# Csx16 and a Nanobody: Worked Problems in Interface Design

The target is Csx16, a CRISPR-associated protein from Betaproteobacteria; the sequence used may be one domain of it. CRISPR systems defend bacteria against invading genetic elements.

Target sequence: MKTYLITRHPGAVAWFQQQGIQIDQHLPHLNAAQIAPQDKVYGSLPIHLAAQICAIGAEYWHLSLDMPPQLRGQELSATQLNTINARLERFVVTSP

The site combines several surfaces. A helix supplies W15, Q18 and Q19, and the loop after it supplies G20, I21 and Q22. Neighbouring strands add K40, Y42, E59, W61 and the run R87, L88, E89, R90. M1 and N85 lie in loops. The site is therefore part greasy, part polar, and positively charged at K40, R87 and R90.

The binder is a nanobody, a single antibody domain that binds mainly through three loops: CDR1, CDR2 and CDR3. Residues are numbered sequentially along each chain.

Starting binder sequence: QVQLVETGGGLVQAGGSLRLSCAASGNILSIYSSGWYRQAPGKQRELVAAIYDSGNTDYADSVQGRFTISRDNAKNAVYLQMNSLTPEDTAVYFCNALIRDSSNRDTLRPYWGQGTQVTVSS

This is the structural model for those sequences.
Amino acid sequence: MKTYLITRHPGAVAWFQQQGIQIDQHLPHLNAAQIAPQDKVYGSLPIHLAAQICAIGAEYWHLSLDMPPQLRGQELSATQLNTINARLERFVVTSP
Amino acid sequence: QVQLVETGGGLVQAGGSLRLSCAASGNILSIYSSGWYRQAPGKQRELVAAIYDSGNTDYADSVQGRFTISRDNAKNAVYLQMNSLTPEDTAVYFCNALIRDSSNRDTLRPYWGQGTQVTVSS
């Protein structure tokens, strides 16, 4: 079992570093071919990649935010992420 | 409603020991991961010890061999045993934790304690 952090946002990387979560590899983009059953993937994935890793048997833990419109498109620090309810939510994503 | 409460800080002579406790108050399912940080006046906050969801632990080089992080899942508590203390260990100690929500086992939320003072006199 390996753990991955998938994000291109430095503030998200910093946020994860503050949480005491073991991350074996941080990547800006997911290569689904390297994901194995029972792996954990944290971060932000496009829905179709989340479905692919769930189909493999990996867990997807999404970094969820209550993003107000005025902050969209901005680089946020770890501190700012906490002010907008940063949390991890596990999703099981499937294709029909 | 969920709070992390640190206890066990205080004044101790060099060479002494303290045990810090961090307990989650409120209705939670579990602590997923946790860590202890410290900050001395005029210095940046630094990681002291972490305990991961796997049960694996990590320590800052400056405390390796002297400090031990542990957890008691039944009590929803995390502990830091600090031995062989020196004045350089003087700081405010903060716990943090990623806590599994009582109403939704698939949500993990971050919490920080308010900190507890540790003062080591020479």

In the starting model, binder S33 hydrogen-bonds to the backbone of Q19, D53 forms a salt bridge with K40, and D106 pairs with R90. Binder L98 and L108 cover greasy parts of the site. Every structure and outcome below comes from computation, so treat the effects as plausible but untested by experiment.

Each problem compares a variant with the current lead, which at first is the starting binder.

## S33D

Problem: S33 sits in CDR1, facing the target's Q19–Q22 stretch. Would swapping the current lead for the S33D variant improve our hit against the target?

Solution: Yes, an improvement is predicted, and D33 is carried forward. The S33 side chain hydrogen-bonds to the backbone of Q19; D33 does so to the backbone of Q22 instead. Binder N96 gains a hydrogen bond to the backbone of Q19, while Y32 loses its bonds to K40 and Y42. A likely reason is that a charged acid makes a stronger polar partner here than a hydroxyl.

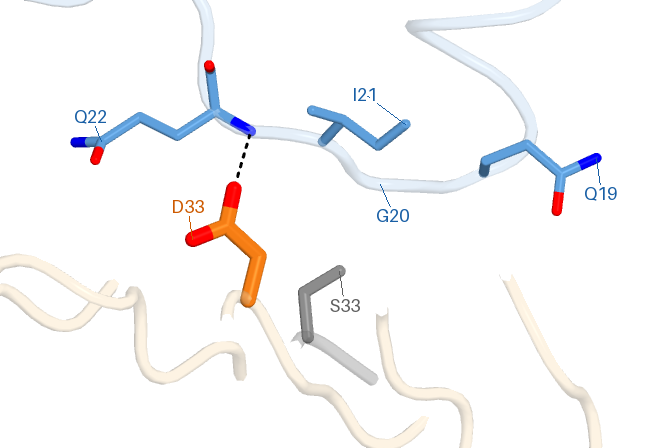
S33D in close-up, with the old side chain in gray, the new one in orange and target residues Q19, G20, I21 and Q22 in blue. In every panel, a dashed line is a polar contact in that particular model; only those that persist from model to model count as bonds in the text.

## Y52H, N96A, R100K

Problem: Y52 is in CDR2, while N96 and R100 are in CDR3. If you have time, could you check for me whether Y52H, N96A and R100K together give the target a stronger partner than the current lead?

Solution: No, a much weaker one is predicted, and the lead stays. In the lead, Y52 packs against Q22, N96 hydrogen-bonds to the backbone of Q19, and R100 lies near the like-charged R90. The variant yields no reliable pose, so its new contacts cannot be read. Alanine cannot replace the side-chain hydrogen bond of N96, which may contribute, but the three substitutions are not separated.

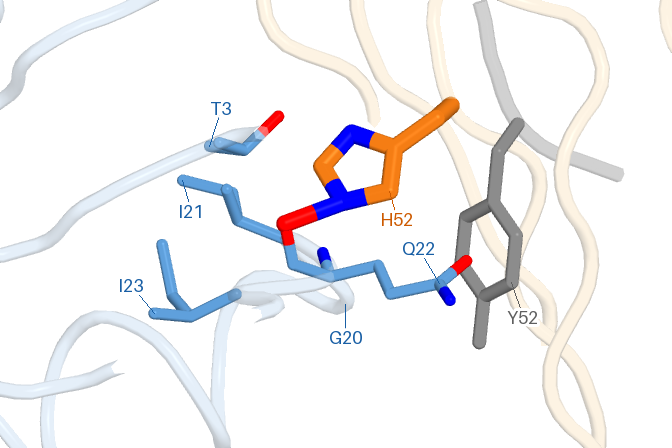
Y52H in close-up, with target residues T3, G20, I21, Q22 and I23.

## D106L

Problem: D106 lies in CDR3, beside the target's R90. Quick sanity check on D106L: gain, loss, or wash?

Solution: Loss, and a large one by prediction; D106 is retained. In the lead, this residue pairs backbone to backbone with R90. The leucine variant has no dependable pose to compare. Leucine removes a negative charge next to a positive residue, which probably explains at least part of the drop.

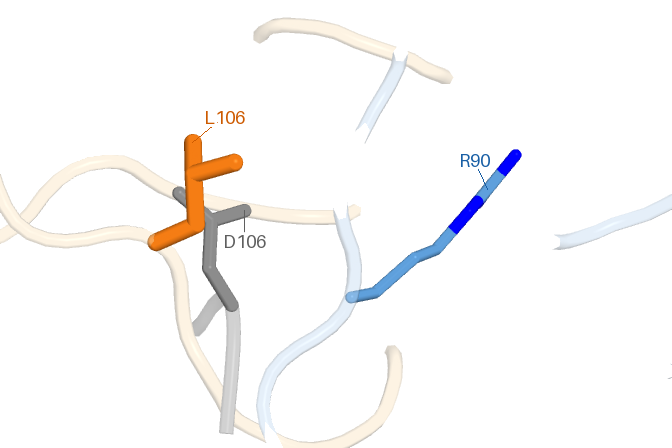
D106L in close-up, with target residue R90.

## Y52F, N96S, R100K

Problem: The same three positions in CDR2 and CDR3 change again, to different residues at 52 and 96. Does the combination of Y52F, N96S and R100K make this binder stickier to the target?

Solution: No, it is predicted to be far less sticky, so the lead is unchanged. F52 still packs on Q22, but S96 has only marginal contact with Q19, where N96 hydrogen-bonds to the backbone. K100 finds no stable partner, the pose shifts, and binder W112 loses its hydrogen bond to Q19. The shorter serine may reach Q19 less well, though the combination cannot assign blame.

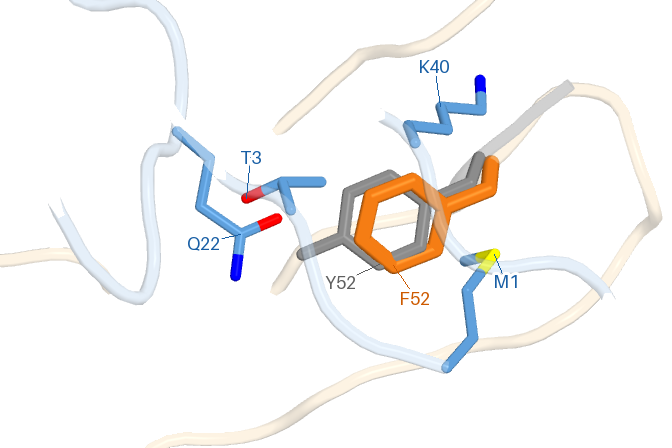
Y52F in close-up, the old binder laid onto the new pose, with target residues M1, T3, Q22 and K40.

## Y32N

Problem: Y32 is in CDR1, near the target's K40. True or false: the Y32N variant would outperform the current lead in binding the target.

Solution: False; the two are predicted to tie, and Y32 is kept. In this lead the tyrosine only grazes K40, and the asparagine does the same. With so little contact at stake, the exchange plausibly costs little.

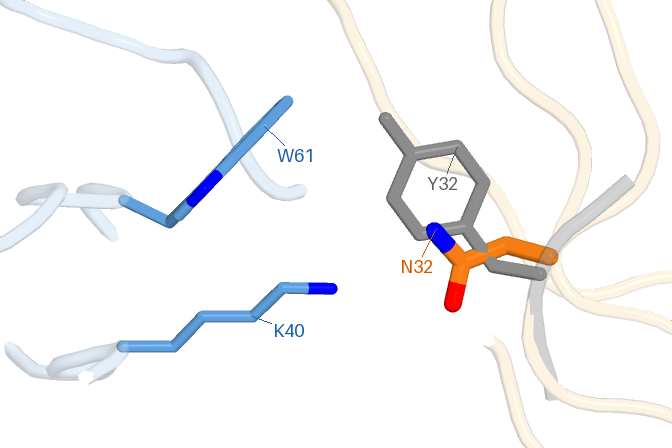
Y32N in close-up, with target residues K40 and W61.

## T107I

Problem: T107 is in CDR3, alongside the strand carrying R87, L88 and E89. Would swapping the current lead for the T107I variant improve our hit against the target?

Solution: No, the model expects a lateral change, and T107 stays. T107 packs on R87, whereas I107 packs on E89. Binder Y37 gains hydrogen bonds to the backbones of Q19 and G20, and Y32 gains one to K40, but N96 loses its bond to the backbone of Q19. These gains and losses may roughly offset one another.

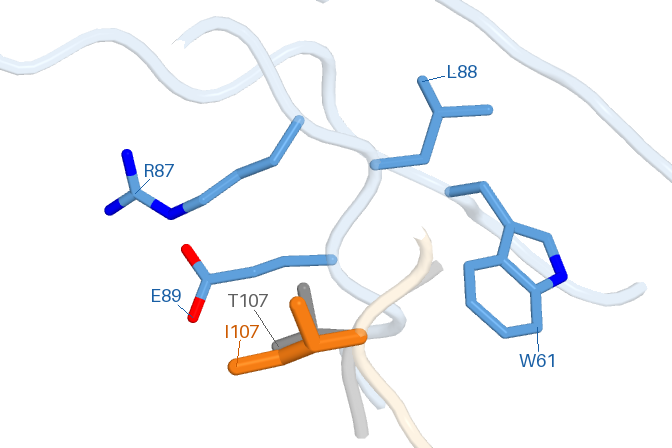
T107I in close-up, with target residues W61, R87, L88 and E89.

## D33T, S54R, P110L

Problem: This variant changes D33 in CDR1, S54 in CDR2 and P110 in CDR3. If you have time, could you check for me whether D33T, S54R and P110L together give the target a stronger partner than the current lead?

Solution: No, a far weaker one is predicted, and none of the three is adopted. In the lead, D33 hydrogen-bonds to the backbone of Q22, S54 makes slight contact with M1 and Q22, and P110 packs on W15 and Q19. The variant's pose is too uncertain to show what replaces them. Loss of the acid at 33 may matter, but the shared result cannot prove it.

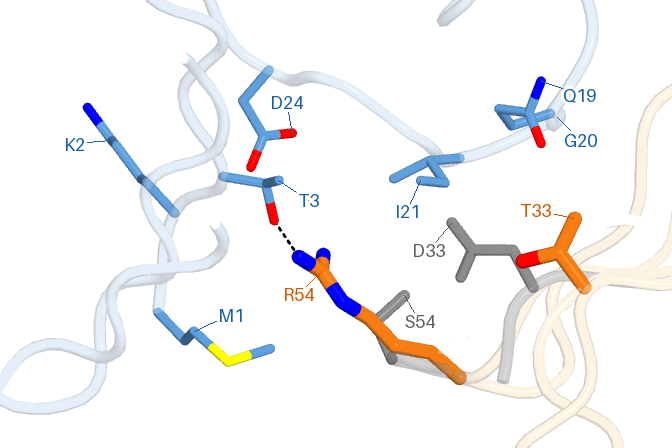
D33T and S54R in close-up, with target residues M1, K2, T3, Q19, G20, I21 and D24.

## D58K

Problem: D58 sits at the far end of CDR2. Quick sanity check on D58K: gain, loss, or wash?

Solution: Wash, by prediction, so D58 remains for now. Neither the aspartate nor the lysine holds a stable contact with the target. Even a full reversal of charge probably matters little at a position this detached from the interface.

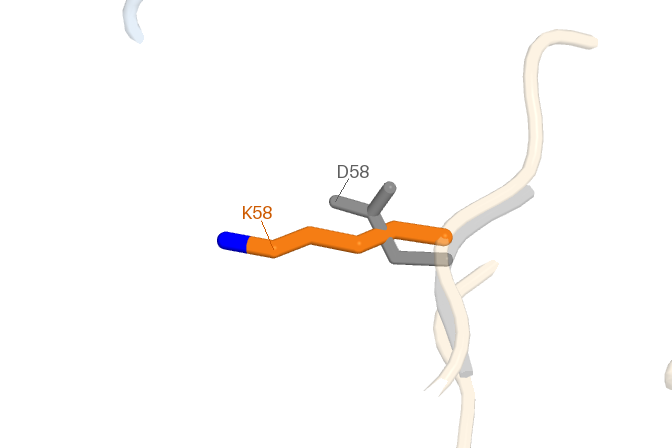
D58K in close-up, with no target residue near enough to be drawn.

## S54D, N56S, T107V

Problem: S54 and N56 are in CDR2; T107 is in CDR3. Does the combination of S54D, N56S and T107V make this binder stickier to the target?

Solution: No, it is predicted to be much less sticky, and the lead stands. D54 packs on M1, where S54 has only slight contact with M1 and Q22. S56 touches Q22 as lightly as N56 does, and V107 still packs on R87. Binder N96 moves its hydrogen bond from the backbone of Q19 to that of G20. A charged acid against greasy M1 is a doubtful match, but the contacts do not fully explain so large a drop.

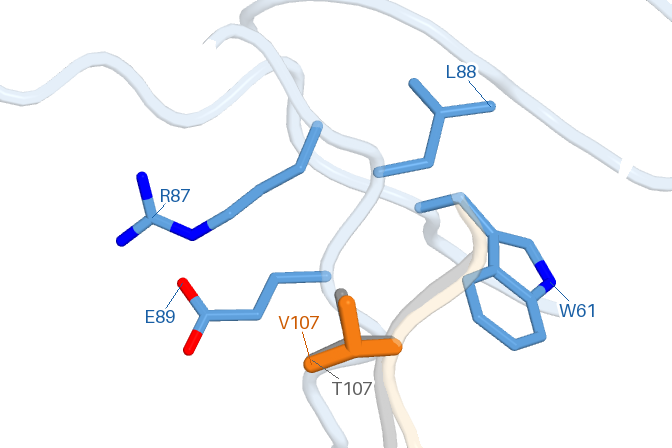
T107V in close-up, with target residues W61, R87, L88 and E89.

## L98Q

Problem: L98 is in CDR3, over the target's I21 and L88. True or false: the L98Q variant would outperform the current lead in binding the target.

Solution: False; it is predicted to underperform by a wide margin, so L98 stays. L98 packs on both I21 and L88. Q98 keeps I21 and gains a hydrogen bond to Q19, but gives up L88. Binder N96 and W112 also lose their bonds to Q19. A polar side chain is probably a poor substitute for a greasy one between two greasy residues.

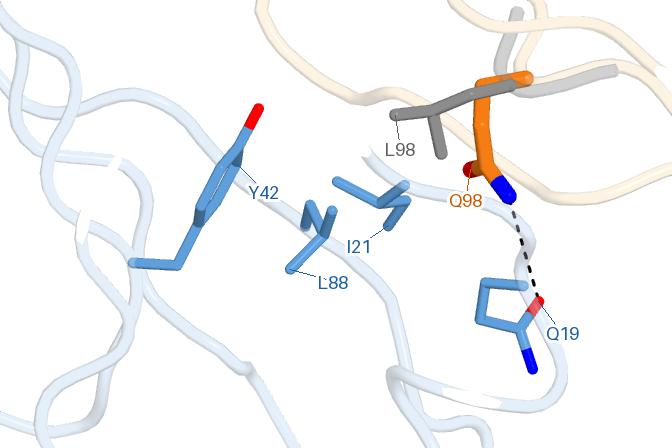
L98Q in close-up, with target residues Q19, I21, Y42 and L88.

## S54I, T107F, L108V

Problem: S54 is in CDR2, and T107 and L108 are neighbours in CDR3. Would swapping the current lead for the variant with S54I, T107F and L108V improve our hit against the target?

Solution: No, a severe setback is predicted, and the lead is unchanged. In it, L108 packs on W61 and pairs backbone to backbone with L88, while T107 packs on R87. The variant has no trustworthy pose. Valine is smaller than leucine and may fill the space by W61 less well, but the other two substitutions could equally be responsible.

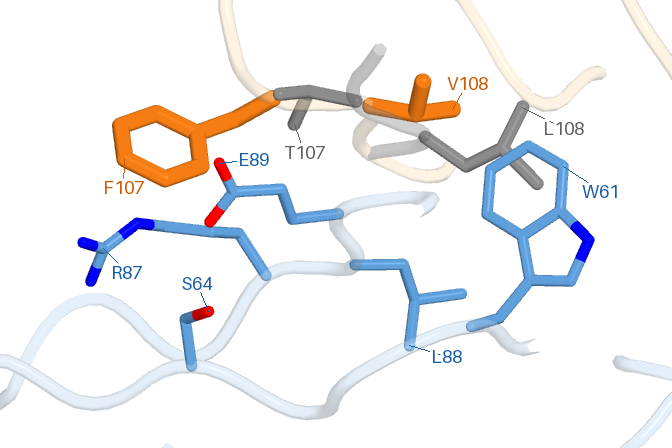
T107F and L108V in close-up, with target residues W61, S64, R87, L88 and E89.

## I31T, D33S, T107V

Problem: I31 and D33 are in CDR1, and T107 is in CDR3. If you have time, could you check for me whether I31T, D33S and T107V together give the target a stronger partner than the current lead?

Solution: No, a weaker one is predicted, and D33 is kept. S33 hydrogen-bonds to the backbones of Q19 and G20 rather than Q22. Y32 regains bonds to K40 and Y42, but N96 and W112 lose theirs to Q19. Position 31 has no stable target contact either way, and V107 packs on E89 instead of R87. Removing the acid at 33 fits the drop, since S33D alone was predicted to help, though the other changes may contribute.

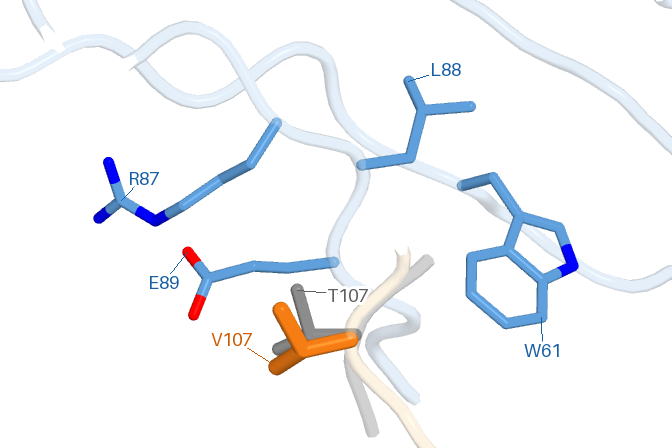
T107V in close-up, with target residues W61, R87, L88 and E89.

## Y52W, N56L, L108I

Problem: Y52 and N56 are in CDR2, and L108 is in CDR3. Quick sanity check on Y52W, N56L and L108I together: gain, loss, or wash?

Solution: Loss, predicted to be large, so all three original residues stay. The lead has Y52 packed on Q22, N56 lightly touching Q22, and L108 packed on W61 while pairing with the backbone of L88. No pose of the variant is firm enough to interpret. Isoleucine is as greasy as leucine but differently shaped, so fit may be the issue at 108; the bundle leaves this open.

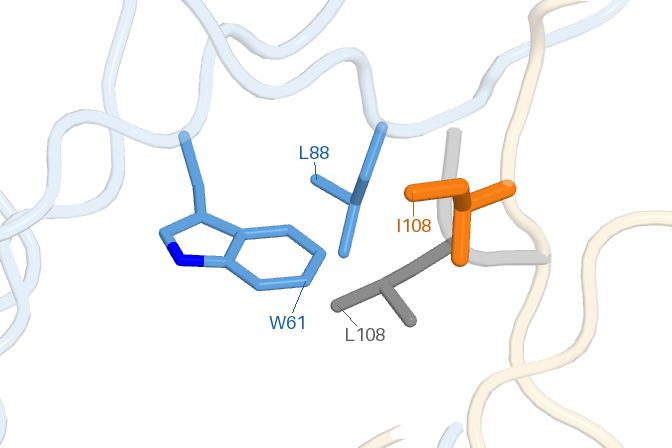
L108I in close-up, with target residues W61 and L88.

## D33L

Problem: Position 33 in CDR1 changes alone, from an acid to a greasy side chain. Does D33L make this binder stickier to the target?

Solution: No, it is predicted to be far less sticky, and D33 remains. The aspartate's side chain hydrogen-bonds to the backbone of Q22. Leucine's side chain cannot form hydrogen bonds, which likely accounts for much of the loss, although the variant has no solid pose to confirm it.

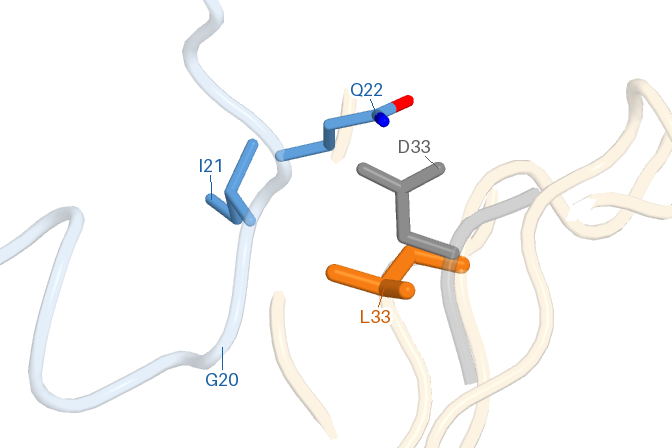
D33L in close-up, the variant laid onto the earlier design's pose, with target residues G20, I21 and Q22.

## I28V, D58K, T107I

Problem: I28 is in CDR1, D58 in CDR2 and T107 in CDR3. True or false: the variant carrying I28V, D58K and T107I would outperform the current lead in binding the target.

Solution: True; it is predicted to outperform it, and all three substitutions are carried forward. Positions 28 and 58 have no stable target contact before or after. I107 packs on both R87 and E89, where T107 packs on R87 only, and D106 gains packing on W61. The larger, greasier isoleucine may help, yet T107I and D58K each came out level when tried alone. The source of the gain is therefore unresolved.

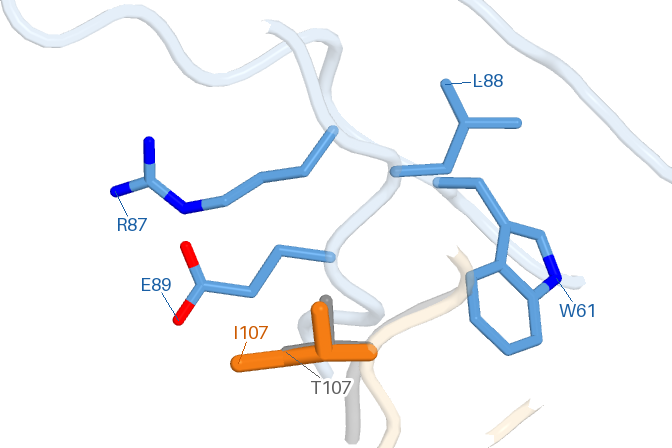
T107I in close-up, with target residues W61, R87, L88 and E89.

## D33E

Problem: Position 33 in CDR1 changes from one acid to a longer one. Would swapping the current lead for the D33E variant improve our hit against the target?

Solution: Yes, an improvement is predicted, and E33 is carried forward. Its side chain keeps the hydrogen bond to the backbone of Q22 and also packs on Q22, probably thanks to its extra length. Y32 gains hydrogen bonds to K40 and E59 and packs on K40, while W112 loses its bond to Q19.

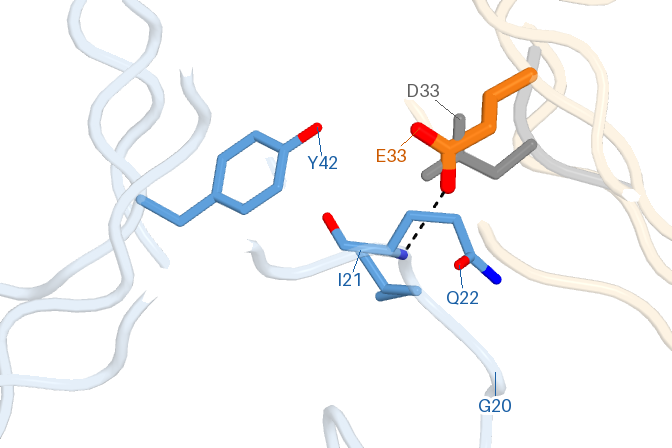
D33E in close-up, with target residues G20, I21, Q22 and Y42.

## The resulting design

The overall best is the last lead, which differs from the starting binder by I28V, S33E, D58K and T107I. It is predicted to be a far stronger partner than the start, with a confidently modelled interface.

Final binder sequence: QVQLVETGGGLVQAGGSLRLSCAASGNVLSIYESGWYRQAPGKQRELVAAIYDSGNTKYADSVQGRFTISRDNAKNAVYLQMNSLTPEDTAVYFCNALIRDSSNRDILRPYWGQGTQVTVSS

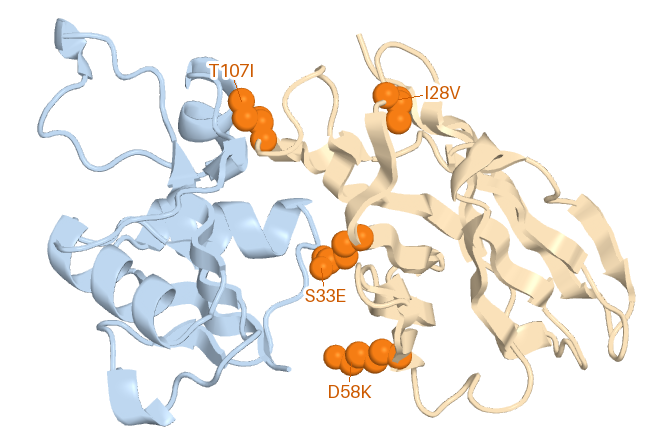
The whole final complex, with the target in pale blue, the binder in pale orange and the side chains that differ from the start as orange spheres.

## What this target wants from a binder

The predictions favor an acid at position 33, facing the backbone of Q22. Aspartate improves on serine and glutamate on aspartate, while leucine fares far worse. Threonine and serine also appear in losing variants, but alongside other changes.

In CDR3, they favor a greasy leucine at 98, against I21 and L88, and an aspartate at 106, beside R90. Each position has one isolated substitution behind it, and each of those is costly. Leucine at 108, against W61 and L88, looks worth keeping, as does asparagine at 96, which hydrogen-bonds to the backbone of Q19 and G20 in the final model. Evidence for both comes only from combined changes. The same caution covers Y52, which packs on Q22, and P110, which packs on W15 and Q19.

Position 107 tolerates isoleucine, with any benefit uncertain. Position 58 appears indifferent to charge. Y32 was replaceable when it barely met K40, but its fuller contacts in the final design have not been tested by substitution.

What to avoid, on these predictions, is a greasy residue at 33 or 106 and a polar one at 98. Changing several contact residues at once is also risky, and it hides which change did the harm.